# Shaping a nanobody against acylphosphatase

The target, acylphosphatase from Pteriomorphia: MAYQRFISVDFELCGNVQGVAMKPYTYVEANKIGVVGKMMNTEKGTIRGTIQGNKSQIENMKNYLVTRGSPYSSVSKATFYNEHEVVHREFSKFTIDPTDW

The starting nanobody: QVQLQESGGGLVQPGGSLRLSCAASGFSYGILGMGWFRQAPGKEREFVAASIDNGRDINYADSVKGRFTISTDNAKNTVYLQMNSLNSGDTAVYYCAAVPRPSSSSTRPPGKIYWGQGTQVTVSS

The site combines a target helix bearing Pro24, Tyr25, Tyr27 and Val28 with the target's tail, from Ile96 to Trp101. The binder meets this largely nonpolar surface with its three variable loops, CDR1 to CDR3, and framework residue Phe47. Numbering runs sequentially along each chain, and residues belong to the binder unless assigned to the target.

All structures and effects on binding are computed estimates, untested by experiment. Each mutant is compared with the parent sequence, the best design so far.

## P100V, P102T, G111M

What happens when CDR3 trades two prolines and a glycine for valine, threonine and methionine?

Result: The modelled interface deteriorates sharply, leaving no reliable pose. In the parent, Pro100 makes a backbone hydrogen bond to target Tyr25 and Pro102 rests against it, so their rigidity may support the loop.

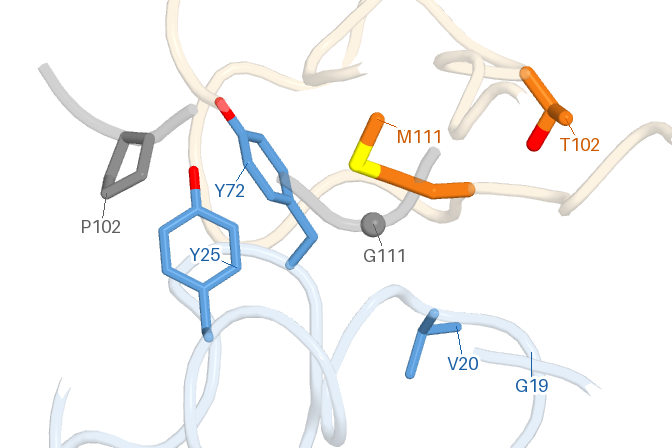
G111M and P102T (old side chains gray, new orange) beside target Gly19, Val20, Tyr25 and Tyr72 (blue). These views use one predicted model apiece and draw its polar contacts as dashes; the text goes by what most predictions agree on, which may be fewer bonds.

## G35E, I52E, R108A

How does the binder fare with two new glutamates and one arginine fewer?

Result: The set is predicted to be very damaging, and no convincing complex forms. Ile52 normally touches target Tyr27, Ile96 and Trp101, where burying a charge is probably costly.

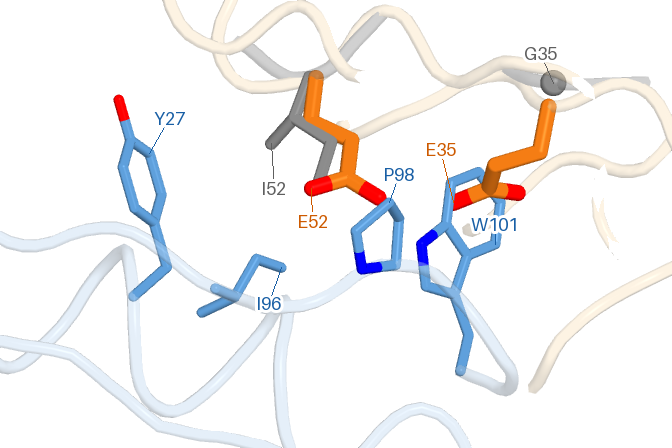
I52E and G35E, overlaid on the parent's pose, with target Tyr27, Ile96, Pro98 and Trp101.

## G35V, P102H, G111Y

What follows from enlarging two glycines and placing histidine at 102?

Result: Binding is predicted to diminish greatly, with no dependable pose. Gly35 and Gly111 only graze target Trp101 and Val20, respectively, but larger residues might disturb the binder's shape.

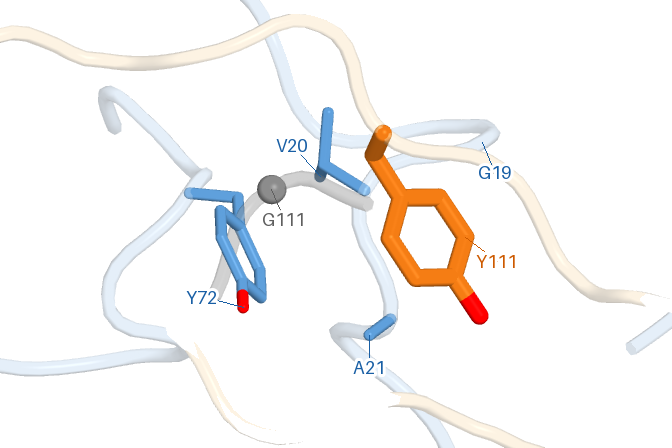
G111Y with target Gly19, Val20, Ala21 and Tyr72.

## L32D, G33D, P110R

What do two aspartates in CDR1 and an arginine in CDR3 bring?

Result: They are predicted to be strongly deleterious, and the binder's placement becomes uncertain. Aspartate seems a poor substitute for Leu32 against nonpolar target Pro24 and Val28.

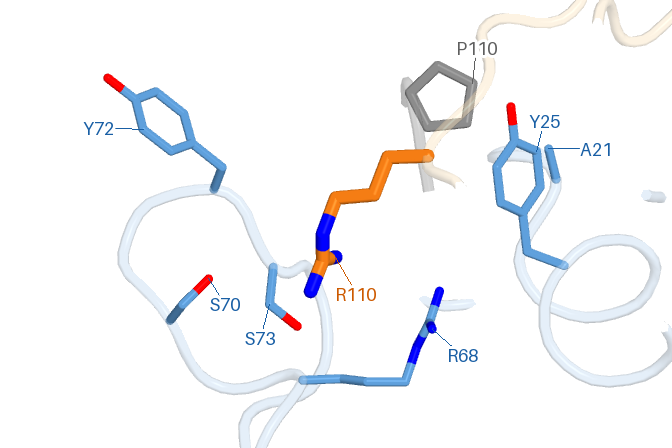
P110R, overlaid on the parent's pose, with target Tyr25, Arg68 and Tyr72.

## A50E, I52V, P102L

How do glutamate and valine in CDR2 combine with leucine in CDR3?

Result: The modelled interface deteriorates, and no trustworthy pose emerges. Ala50 lies against target Pro98 and Trp101 in the parent, a spot that may not accommodate a long, charged side chain.

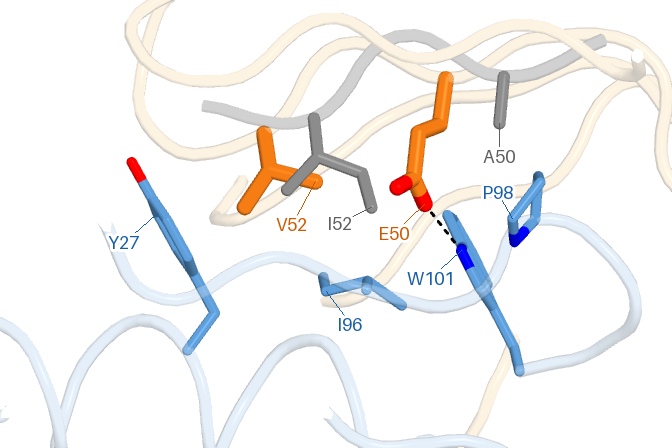
I52V and A50E with target Tyr27, Ile96, Pro98 and Trp101.

## L32V, D57L, G111N

What if residue 32 shrinks, 57 loses its charge and 111 gains an amide?

Result: The modelled interface improves greatly, and this mutant becomes the parent sequence. Where Asp57 touches target Tyr27, Leu57 also reaches target Ile96, plausibly a better match for that hydrophobic patch. Val32 keeps target Pro24 and exchanges target Val28 for Tyr25. Asn111 meets target Val20 and hydrogen-bonds to target Ser74.

The pose also shifts, bringing framework Phe37 against target Trp101. No single replacement can claim the gain.

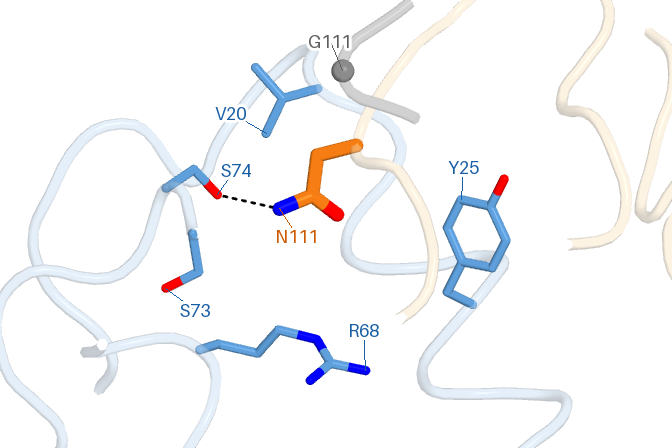
G111N with target Val20, Tyr25, Arg68, Ser73 and Ser74.

## M34Y, L57I, V99F

What comes of two new aromatic rings and isoleucine at 57?

Result: The combination is predicted to be highly damaging, with no credible pose. Val99 in CDR3 sits among target Ala21, Tyr25 and Trp101, where phenylalanine may be too bulky.

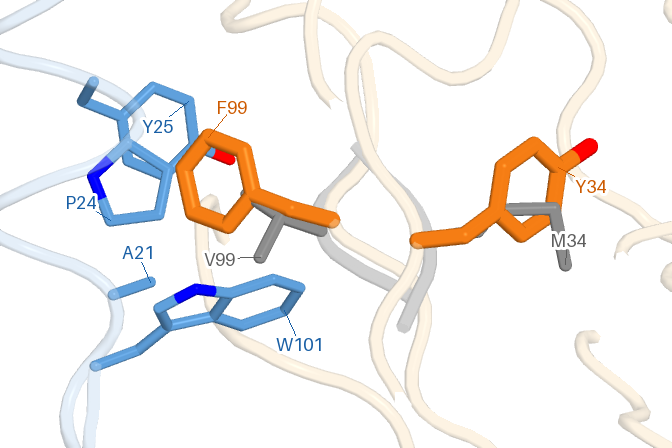
V99F and M34Y, overlaid on the parent's pose, with target Ala21, Pro24, Tyr25 and Trp101.

## V32Y, A50R, N59S

How does enlarging residues 32 and 50 while shortening 59 turn out?

Result: Predicted binding diminishes steeply, and the pose is unresolved. Tyrosine could crowd target Pro24 and Tyr25, and arginine target Trp101. Serine may be too short to keep Asn59's hydrogen bond to the backbone of target Ile96.

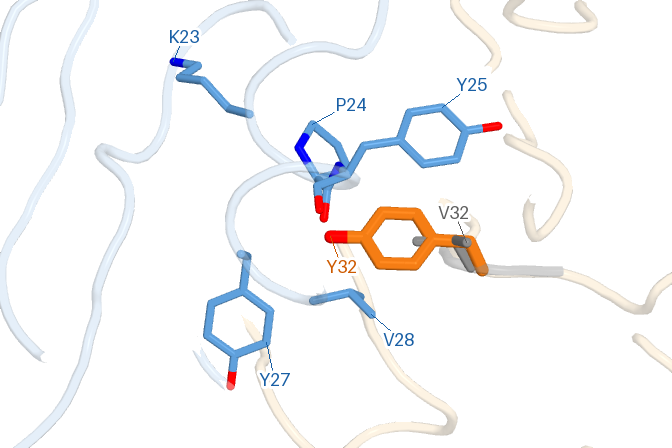
V32Y, overlaid on the parent's pose, with target Pro24, Tyr25, Tyr27 and Val28.

## A50V, P109L, I113P

What if CDR3 loses one proline and gains another, alongside valine at 50?

Result: The modelled interface deteriorates markedly. Val50 and Pro113 still meet target Trp101, but Ile113's contacts with target Val20 and Ala21 vanish. Residue 109 leaves target Tyr25 and Arg68 for Tyr72, and hydrogen bonds from Pro110 and Asn111 disappear, suggesting a distorted loop.

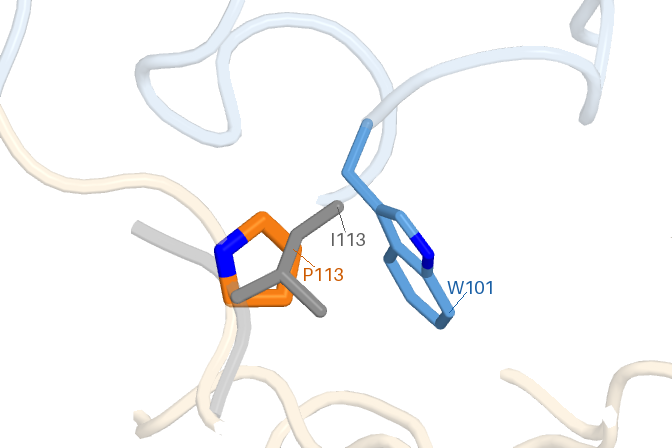
I113P with target Trp101, the parent overlaid on the mutant's pose.

## D53E, R108Y, N111P

What is the effect of a longer acid in CDR2, with tyrosine and proline in CDR3?

Result: It is predicted to be deleterious. Glu53 preserves contact with target Tyr27 and Val28, so the cost may lie in CDR3. Tyr108 loses arginine's hold on target Arg68 and Tyr72, while Pro111 gives up the bond to target Ser74 and settles against target Tyr25, Pro71 and Tyr72.

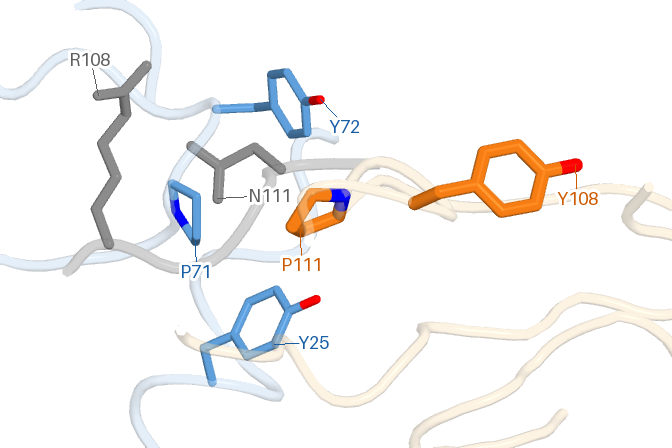
N111P and R108Y with target Tyr25, Pro71 and Tyr72, the parent overlaid on the mutant's pose.

## V32L, N111G, K112P

What happens when two starting residues return, joined by proline at 112?

Result: Binding is predicted to diminish substantially. Leu32 adds target Val28, Pro112 meets target Val20 and Tyr72, and residue 111 now hydrogen-bonds to target Tyr72 instead of Ser74. However, Phe37 leaves target Trp101 and Asn59 loses its bond to target Ile96, losses that may outweigh the additions.

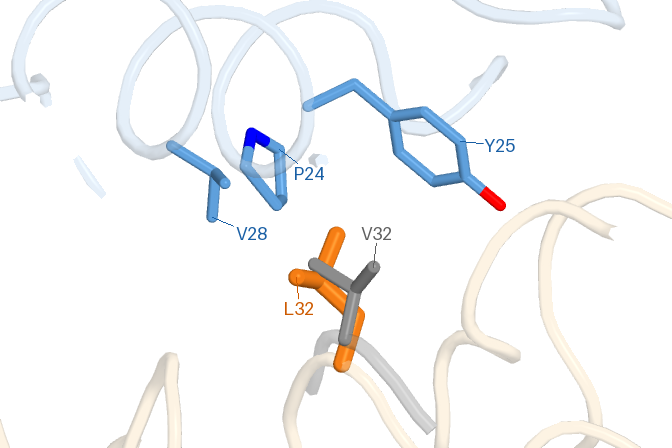
V32L with target Pro24, Tyr25 and Val28.

## G35S, N59L, P102I

How does serine at 35 fare with branched nonpolar residues at 59 and 102?

Result: The modelled interface deteriorates severely, in a different pose. Leu59 cannot make asparagine's side-chain hydrogen bond and moves from the target's tail to its Tyr27. Ile102 loses proline's contact with target Tyr25.

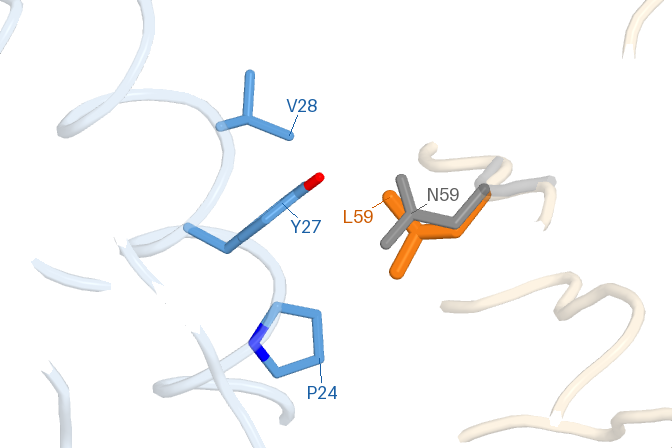
N59L with target Pro24, Tyr27 and Val28, the parent overlaid on the mutant's pose.

## L57P, R108I, I113G

What do proline in CDR2 and isoleucine and glycine in CDR3 do?

Result: They are predicted to be very deleterious, leaving no reliable complex. Several supports probably go together: Leu57 on target Tyr27 and Ile96, Arg108 on target Arg68 and Tyr72, and Ile113 on target Val20, Ala21 and Trp101.

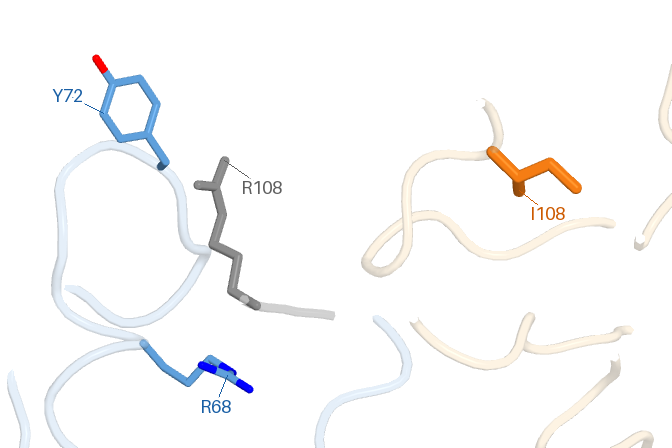
R108I, overlaid on the parent's pose, with target Arg68 and Tyr72.

## L57I, P109L, I113W

What if three nonpolar side chains change shape?

Result: The change is predicted to be highly damaging. The binder sits differently, with Ile57 on target Pro24, Tyr25 and Val28, Leu109 disengaged, and Trp113 retaining only target Trp101. Hydrophobicity alone appears insufficient.

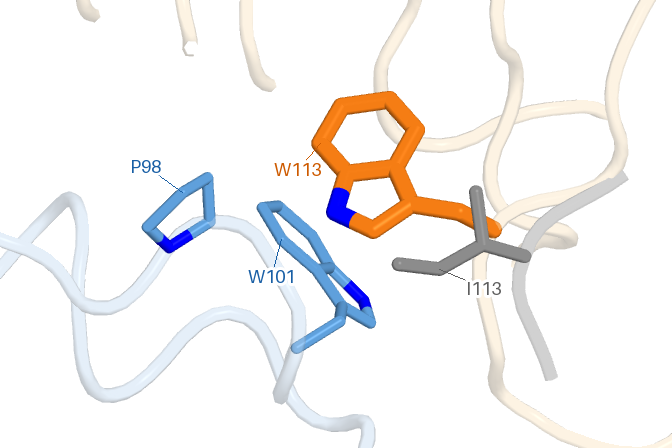
I113W with target Pro98 and Trp101, the parent overlaid on the mutant's pose.

## R56G, P102L, N111G

How does the binder respond to two glycines and leucine at 102?

Result: These replacements are predicted to boost binding, and the mutant becomes the parent sequence. Whereas Arg56 only brushes target Tyr27, Gly56 forms a backbone hydrogen bond to it, perhaps helped by glycine's flexibility. Leu102 maintains contact with target Tyr25, and Asn59 gains a bond to the backbone of target Asp97.

Asn111's bond to target Ser74 is lost, so it seems dispensable here. P102L also appears in an earlier, poorer mutant, a reminder that each outcome belongs to the whole set.

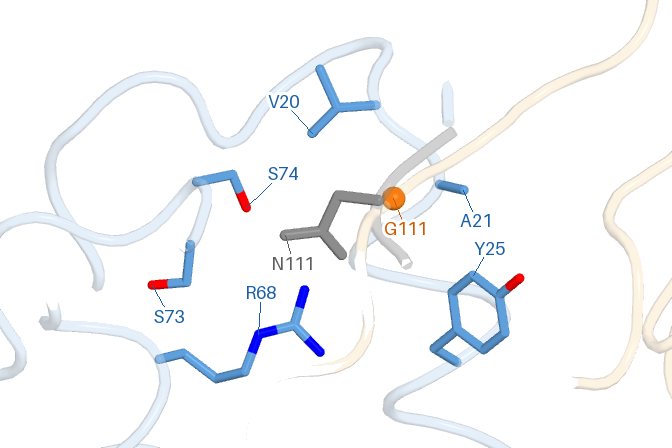
N111G with target Val20, Ala21, Tyr25 and Ser74.

## I31P, V32L, S103P

What follows when leucine at 32 accompanies new prolines in CDR1 and CDR3?

Result: The modelled interface deteriorates greatly. Positions 31 and 103 make no lasting contact before or after. Leu32 again adds target Val28, while Asp53 leaves target Tyr27 and Asn59 loses its bond to target Asp97. The longer side chain may displace CDR2, though the prolines could also contribute.

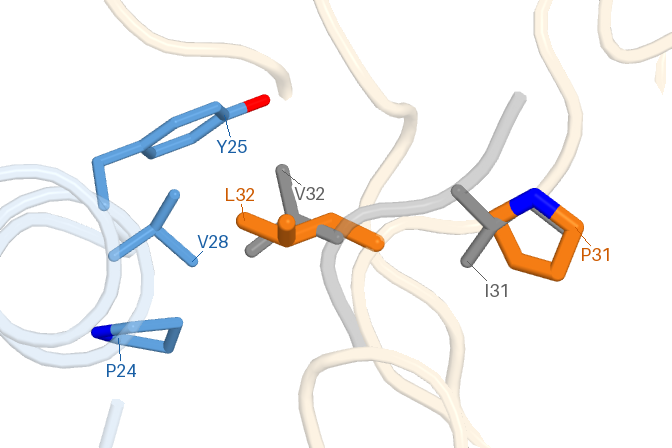
V32L and I31P with target Pro24, Tyr25 and Val28.

## G35F, P100L, I113V

What comes of larger residues at 35 and 100 and a smaller one at 113?

Result: Predicted binding diminishes sharply, with no convincing pose. Phe35 may crowd target Trp101, and replacing Pro100 may unsettle its backbone bond to target Tyr25.

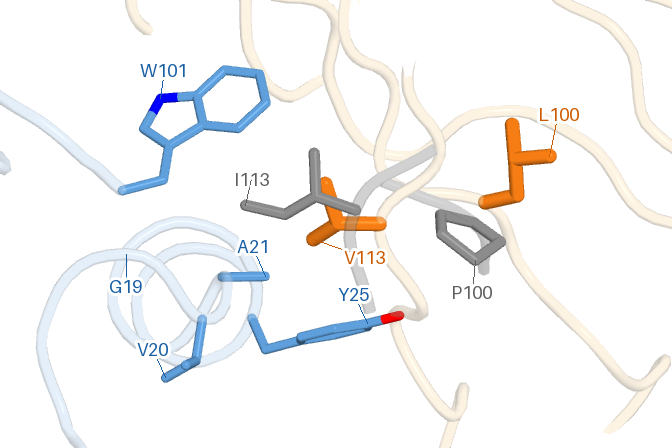
I113V and P100L, overlaid on the parent's pose, with target Val20, Ala21, Tyr25 and Trp101.

## G33A, G56R, K112P

What if arginine returns to 56, with alanine at 33 and proline at 112?

Result: The set is predicted to be neutral, and the parent sequence stays. Ala33 gains firmer contact with target Trp101, and Pro112 meets target Val20 and Tyr72. Arg56 leans on target Tyr27 without glycine's hydrogen bond, and Asn59's bond to target Asp97 goes, so gains and losses seem to cancel.

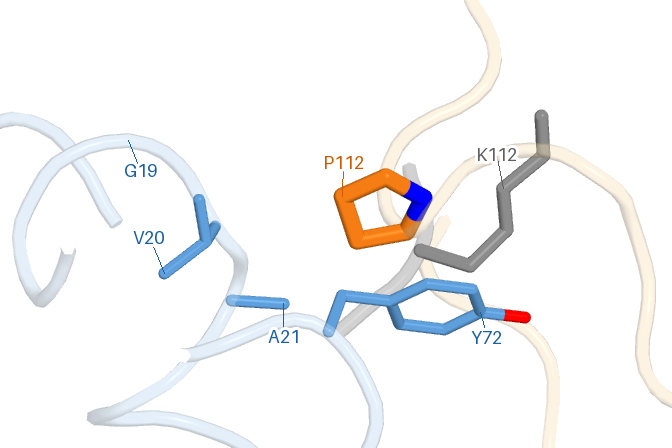
K112P with target Gly19, Val20, Ala21 and Tyr72.

## What this target wants from a binder

The best design carries L32V, R56G, D57L and P102L, and its confidently modelled interface improves greatly on the start: QVQLQESGGGLVQPGGSLRLSCAASGFSYGIVGMGWFRQAPGKEREFVAASIDNGGLINYADSVKGRFTISTDNAKNTVYLQMNSLNSGDTAVYYCAAVPRLSSSSTRPPGKIYWGQGTQVTVSS

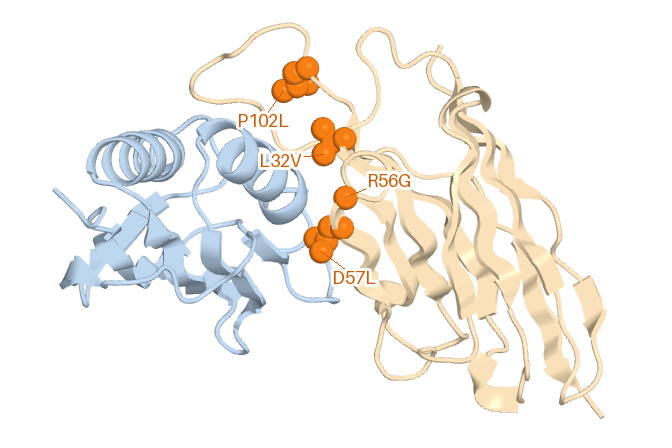
The final complex, target pale blue and binder pale orange, with side chains that differ from the start as orange spheres.

The predictions favor closely fitted nonpolar side chains along the target helix: Val32 and Leu102 at target Tyr25, and Ile52 and Leu57 bridging target Tyr27 and Ile96. Target Trp101 is met by aromatic Phe37, small Ala50 and branched Val99 and Ile113, while Phe47 covers target Pro98 and Thr99.

They also favor a few polar anchors: Asn59's amide bonding to the backbone of the target's tail, and the backbones of Gly56 and Pro100 bonding to target Tyr27 and Tyr25, respectively.

They disfavor sets that put charge at 32, 50 or 52, enlarge Val32, Gly35, Ala50 or Val99, or replace Leu57, Asn59, Pro100 or Ile113. Because the replacements come in groups, these preferences are inferences, but they suggest avoiding new contacts that come at the expense of the hold on the target's tail.